# Side-chain swaps in a nanobody against a ChrR-like cupin domain

The target is a ChrR-like cupin domain-containing protein from Polyangiales; the sequence may represent a single domain. The site consists of its N-terminal strand and neighbouring strands and loops.

Target sequence: MELSVLRAHPDGGLTFLVRMREGARAERHGHPGGEETYVLTGKLRIDRRVDASNEPQPDATLSAGEYFFAPVGEVHEGFAVEETTFLVVAPGGIARP

Starting nanobody (VHH): QVQLVESGGGLVQAGGSLRLSCAASGFTFSILVAHWYRQAPGKEREWVAAIIIERGITHYADSVKGRFTISRDNAKNTVYLQMNSLKPEDTAVYYCNVIRLDDSLTQDNYWGQGTQVTVSA

Structure prediction before any mutation:
């Protein structure tokens, strides 16, 4: 997994690029200020989602040009179906679940 | 053990200058971002400046823009805050914060103990 920070937010959040190899997994993580994801290349599956009320949510599979928003309180994982590059905007950062 | 130690604070007259240092020790990983924050008595902590370590890109709060400069020396694992044209309203405890991301994209934050800056009229 490769990371490049583009912006550091005053509240401690980040805007960054991620490159994941095929089959890589970003394991279970939380989103104190929500999270926006935009896929530049490849295919990313956002799975094992649980919302703020602890309710399971369906997988979201994103191809290049597709967008996903994780609300405050969602916990999920990410899986690279192929080598994938994506942009993340995470106000408040990314926390352990 | 990872530690951050701020230094360089003190008492200075308005219009003066100080340089704060944030020395990192015990690091076995790369720092992505460093911040300076400050907190005056009875107030909420206020963001002052940020640096993206890899590229050296900097950002500043409007209240300090043009007067303060954040920088780093990667060889010394040290972040600096040069404070010029100091005003009484800059009086605060100044805190260094550094950020990393782990392989799960979980964010770890490290904080120093703070250093007092007092600006007299």
């Amino acid at each position: 997994m490769e990371l490049s920070v583009l912006r550091a937010h005053p509240d401690g959040g980040l805007t960054f690029l991620v490159r994941m190899r095929e089959g890589a997994r970003a394991e279970r993580h939380g989103h104190p200020g929500g999270e926006e994801t935009y896929v530049l290349t490849g295919k990313l599956r956002i799975d094992r989602r649980v919302d703020a009320s602890n309710e399971p949510q369906p997988d979201a599979t994103l191809s290049a040009g597709e967008y996903f928003f994780a609300p405050v309180g969602e916990v999920h994982e990410g899986f690279a179906v192929e080598e994938t590059t994506f942009l993340v905007v995470a106000p408040g950062g990314i926390a352990r679940p | 053990q990872v530690q951050l130690v701020e230094s360089g604070g003190g008492l200075v007259q308005a219009g003066g200058s100080l340089r704060l240092s944030c020395a990192a020790s015990g690091f076995t990983f790369s720092i992505l971002v460093a911040h300076w924050y400050r907190q005056a008595p009875g107030k909420e902590r206020e963001w002052v400046a940020a640096i993206i370590i890899e590229r050296g890109i900097t950002h500043y709060a409007d209240s300090v823009k043009g007067r303060f400069t954040i920088s780093r020396d990667n060889a010394k694992n040290t972040v600096y805050l040069q404070m010029n044209s100091l005003k009484p309203e800059d009086t605060a405890v100044y805190y260094c914060n550094v950020i990393r991301l782990d392989d799960s994209l979980t964010q770890d934050n490290y904080w120093g103990q703070g250093t007092q800056v007092t600006v007299s009229a």

Both chains are numbered sequentially, not by an antibody scheme. Structures and outcomes alike are predictions, with no measured affinity behind them. Swaps always refer to the nanobody, and each mutant is built on and compared with the baseline, the best design so far.

## D103K and L105R

In CDR3, D103 grazes target M1, while L105 packs against target M1, L3, F16 and A26. The mutant scores below the baseline. K103 finds no steady partner, R105 retains only M1, and nanobody L101 loses target F16. A charged side chain probably suits this nonpolar patch poorly.

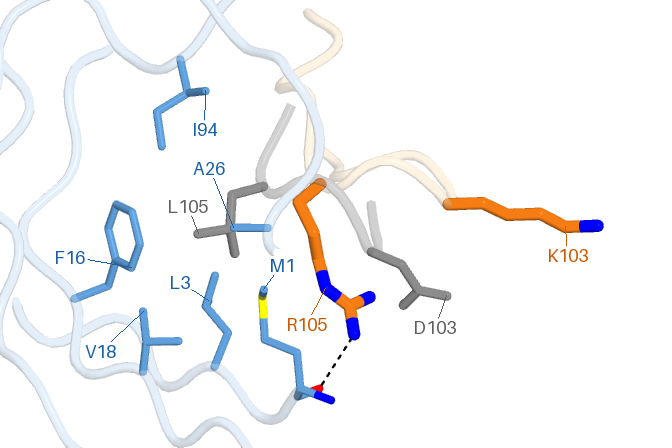
L105R and D103K near target M1, L3, F16 and A26, with old side chains gray, new ones orange and target residues blue. Dashes in these pictures mark polar contacts in a single prediction; only those that persist from model to model count as bonds in the text.

## L32Y, I52V and E54Q

L32 in CDR1 rests on target V5. In CDR2, I52 covers target V5, L6 and R7, and E54 brushes S4. The modelled interface deteriorates. Y32 keeps V5, but V52 loses L6 and Q54 has no lasting contact. Although nanobody V33 gains target L14, thinner packing along the strand may explain the decline.

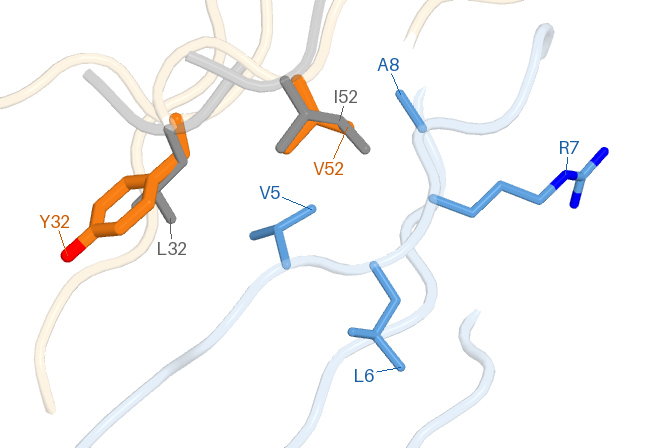
I52V and L32Y beside target V5, L6, R7 and A8.

## H35Q, I52V and I99W

H35 in CDR1 touches target A8, I52 lies along the same strand, and I99 in CDR3 meets target G12. This mutant comes out far behind in the prediction. It has no reliable pose, so contacts cannot identify the cause.

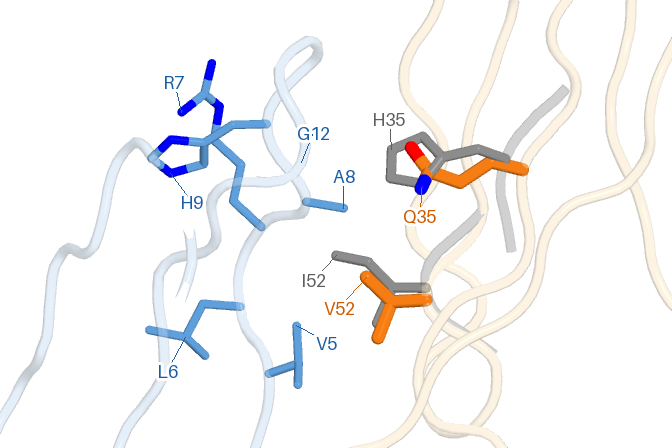
I52V and H35Q with target V5 to H9 and G12.

## I99F and S104Y

I99 sits against target G12, and S104 in CDR3 lightly touches target E27 and H29. With both made aromatic, the design scores far below the baseline. Its placement is uncertain; crowding is one possibility.

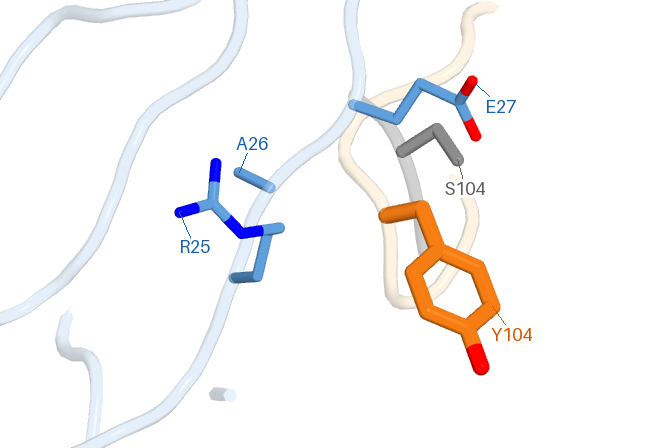
S104Y near target R25, A26 and E27.

## L32F, I99V and S104D

The original residues contact target V5, G12 and, faintly, E27 and H29, respectively. The modelled interface deteriorates sharply. F32 adds target L3, and nanobody Q107 gains L14. However, V99 leaves G12 and only skims L14, while D104 lies against E27. Lost packing and adjacent negative charges could both contribute.

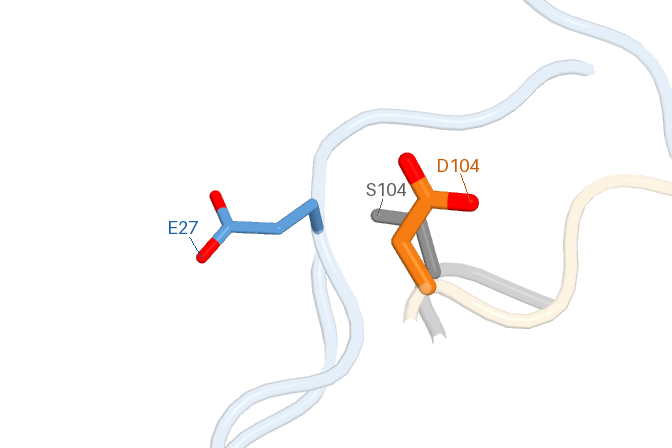
S104D beside target E27.

## I99W and D108K

I99 packs against target G12, and D108 in CDR3 forms a salt bridge with target R96. The pair falls far behind in the prediction. No dependable pose emerges, though lysine would plausibly repel R96 and tryptophan may not fit.

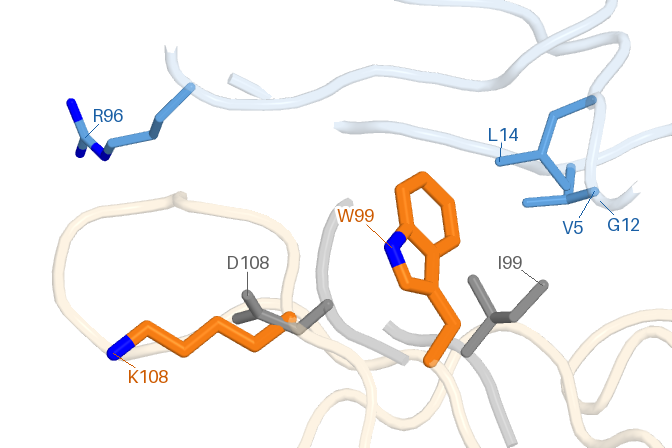
I99W and D108K with target V5, G12, L14 and R96.

## H35W, A50V and S104F

H35 rests on target A8, which A50 in CDR2 just reaches; S104 grazes target E27 and H29. The mutant scores well below the baseline. W35 hydrogen-bonds to the target H9 backbone and meets G12, F104 touches E27, and V50 adds nothing. Nanobody I52 trades L6 for A8, and L101 loses L14 and F16, suggesting that added bulk displaces existing packing.

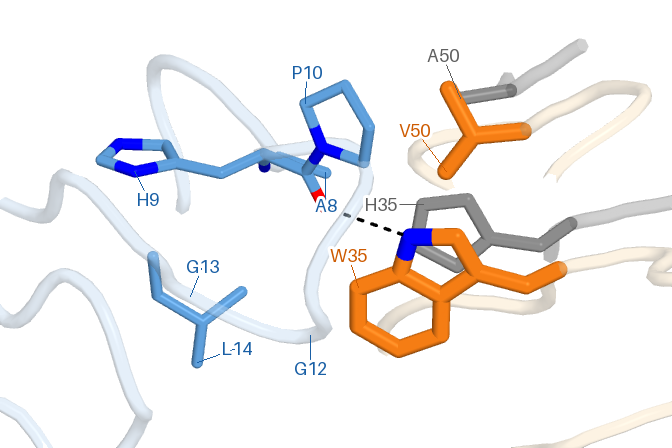
H35W and A50V near target A8, H9, P10 and G12.

## L105Y and D108Y

L105 occupies the target M1, L3, F16 and A26 patch, and D108 pairs with R96. This mutant comes out ahead in the prediction and becomes the baseline.

Y105 gives up L3 but adds target H29 and I94 and a hydrogen bond to target E35, while nanobody S104 gains a backbone hydrogen bond with E27. Y108 packs against R96 without a salt bridge. Nanobody L101, T106 and Q107 lose, respectively, target L14, A95 and a backbone bond to I94. Tyrosine at 105 plausibly suits a nonpolar pocket containing a polar partner, although the two swaps are not separated here.

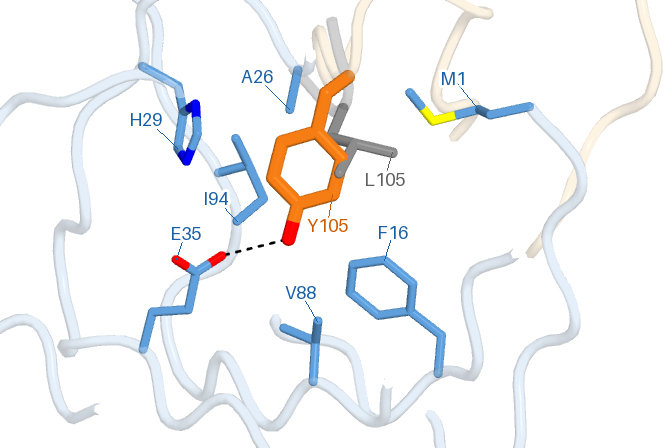
L105Y among target M1, F16, A26, H29, E35 and I94.

## D103E, Y105G and Y108R

D103 brushes target M1 and R25, Y105 fills the pocket, and Y108 leans on target R96. The design scores far below the new baseline and cannot be placed confidently. An emptied pocket and a positive charge facing R96 are both plausible causes.

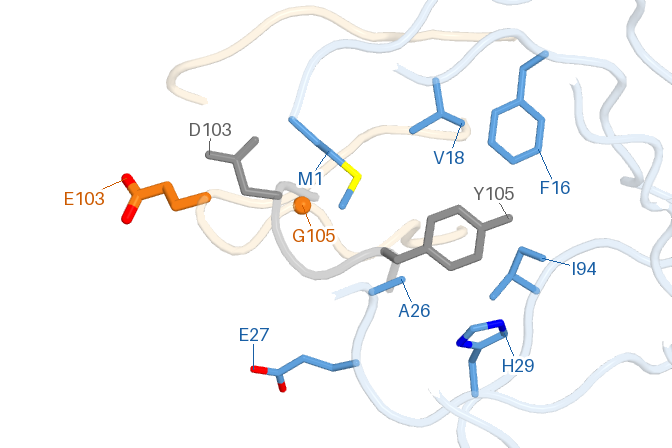
Y105G and D103E, laid onto the earlier design's pose, near target M1, F16, A26 and H29.

## V33W and Y105L

V33 in CDR1 now contacts target V5, A8 and L14, and Y105 bonds to target E35. In the prediction, the mutant trails badly. The pose is unresolved, but leucine cannot make that bond, and tryptophan may crowd the strand.

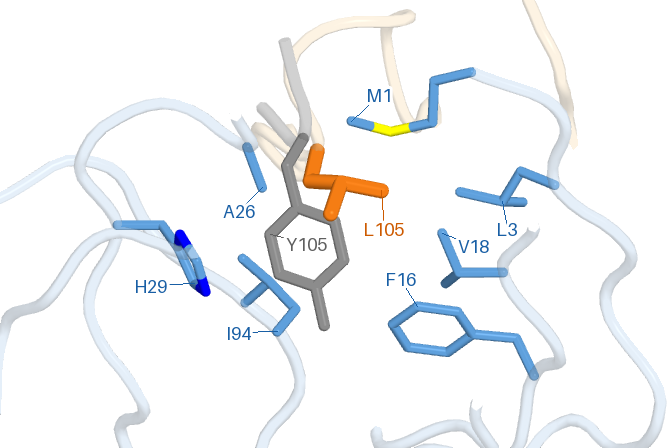
Y105L with target M1, L3, F16, A26 and H29.

## Y105G

This single swap removes the side chain touching target M1, F16, A26, H29, E35 and I94. The modelled interface deteriorates greatly. G105 only skims I94, and hydrogen bonds from nanobody S104 to E27 and R55 to S4 disappear. Nanobody L101 and Q107 recover their lost contacts without compensating, which marks the tyrosine as a likely anchor.

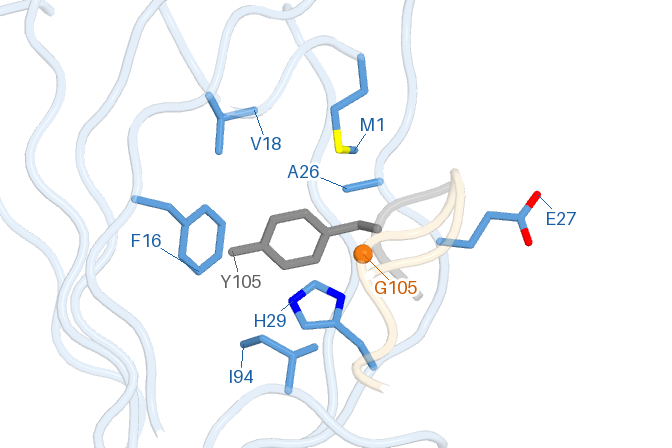
Y105G near target M1, F16, A26, H29 and I94.

## H35L and I99S

H35 now lightly touches target A8, H9 and G12, and I99 still meets G12. The mutant scores far below the baseline, with no trustworthy pose. Serine may leave a gap, but either swap could be responsible.

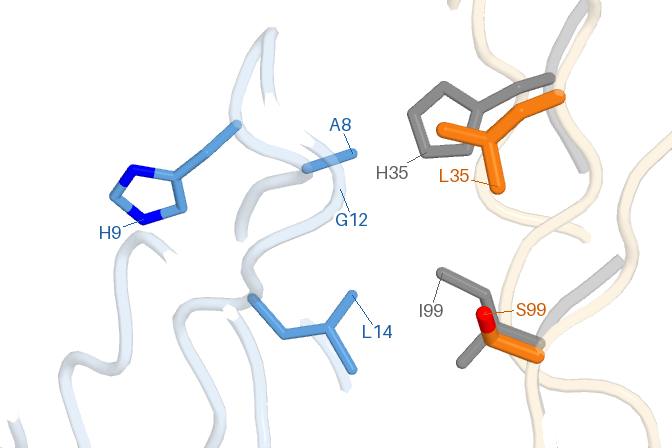
H35L and I99S beside target A8, H9, G12 and L14.

## H35M and Y105Q

H35 borders the target A8 to G12 turn, while Y105 sits in the pocket. This combination lands far behind in the prediction, again without a settled pose. Glutamine can hydrogen-bond but probably cannot replace the ring's packing.

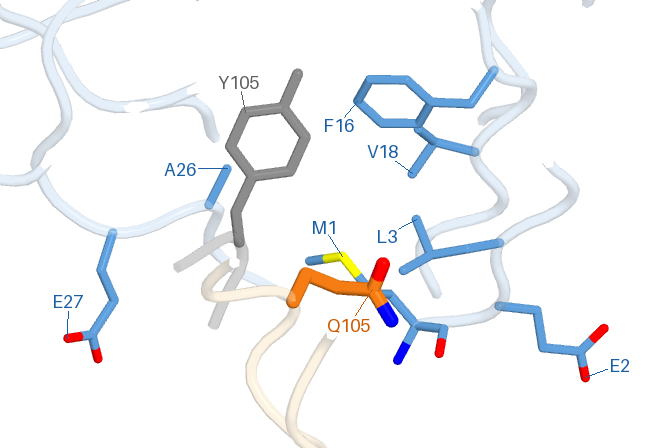
Y105Q, laid onto the earlier design's pose, near target M1, L3, F16 and A26.

## A50P

A50 makes only marginal contact with target A8. The modelled interface improves, and P50 is carried forward. Proline packs against A8, and nanobody framework residue W47 gains target A8 and H9, although Y108 loses its packing on R96. The compact ring probably fills a small gap and seats the strand against the framework.

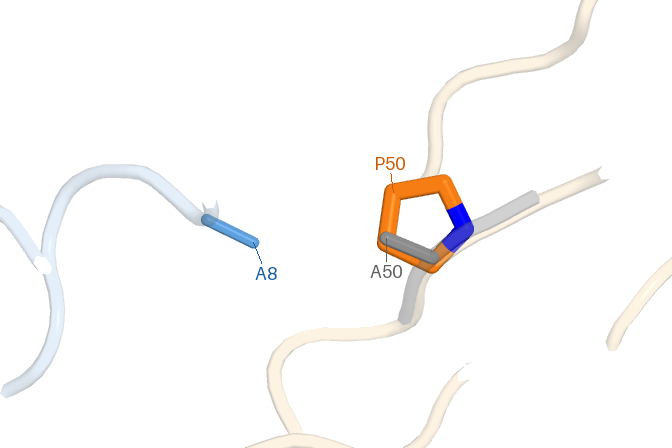
A50P beside target A8.

## A34I and Y105L

A34 in CDR1 has no steady target contact, whereas Y105 spans the pocket. The mutant scores far below the baseline. I34 also makes no contact. L105 touches target M1, L3, V18 and A26, losing F16, H29, I94 and the E35 bond, while nanobody L101 regains L14. Nonpolar packing alone seems insufficient, though I34 might also disturb the nanobody's core.

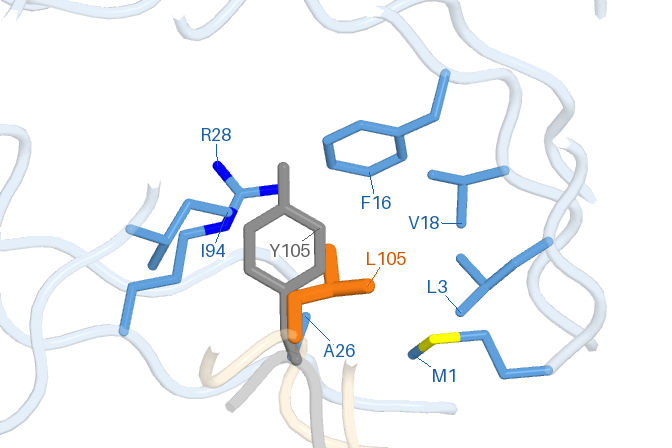
Y105L among target M1, L3, F16, V18 and A26.

## L32V, I57S and Y108D

L32 rests on target V5, I57 in CDR2 has no steady partner, and Y108 now only brushes target R96. The mutant comes out ahead in the prediction, and all three swaps are kept.

V32 retains V5, S57 stays off the target, and D108 restores the salt bridge. Nanobody R55 gains a hydrogen bond to the V5 backbone, D103 packs against M1 and Y105 reaches L3, while V33 loses V5. Charge pairing and a closer fit along the strand may both help.

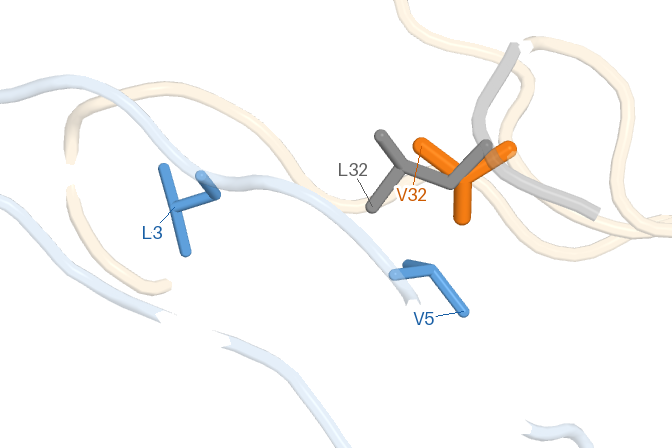
L32V next to target L3 and V5.

## The final design

The best design carries L32V, A50P, I57S and L105Y, with position 108 back at aspartate. It scores far above the start, with a confidently predicted interface.

Final nanobody: QVQLVESGGGLVQAGGSLRLSCAASGFTFSIVVAHWYRQAPGKEREWVAPIIIERGSTHYADSVKGRFTISRDNAKNTVYLQMNSLKPEDTAVYYCNVIRLDDSYTQDNYWGQGTQVTVSA

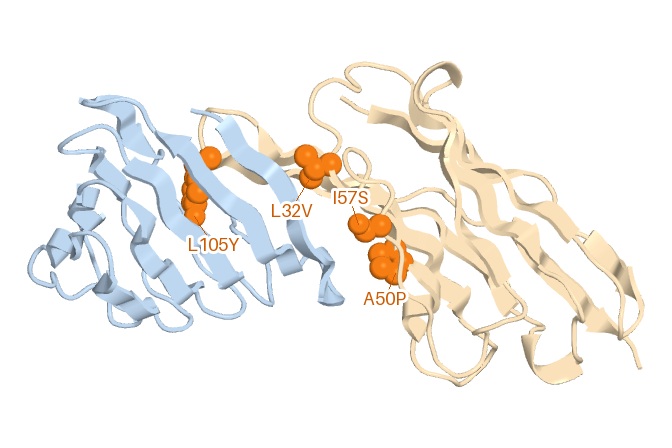
The final complex, target pale blue and nanobody pale orange, with side chains that differ from the start as orange spheres.

## What the predictions favor for this target

The predictions favor tyrosine at nanobody position 105, packing in the target pocket around M1, F16, A26 and H29 and hydrogen-bonding to E35. L101 covers neighbouring target L3 and F16, Q107 bonds to the G12 and I94 backbones, and an acidic residue at 108 complements R96.

Along the target's N-terminal strand, they favor compact nonpolar side chains: V32, V33, I52 and P50, the last supported by a single swap. Nanobody E54 and R55 hydrogen-bond to target S4. From the framework, W47 packs against target A8 to P10, while Y37 and R45 engage D11.

They disfavor replacing Y105, especially with glycine. Aromatics at 32 or 33, positive charge at 108, and changes to H35, I99 or S104 also appear only in mutants that fall behind. Those swaps always come in combination, so they are cautions rather than isolated effects.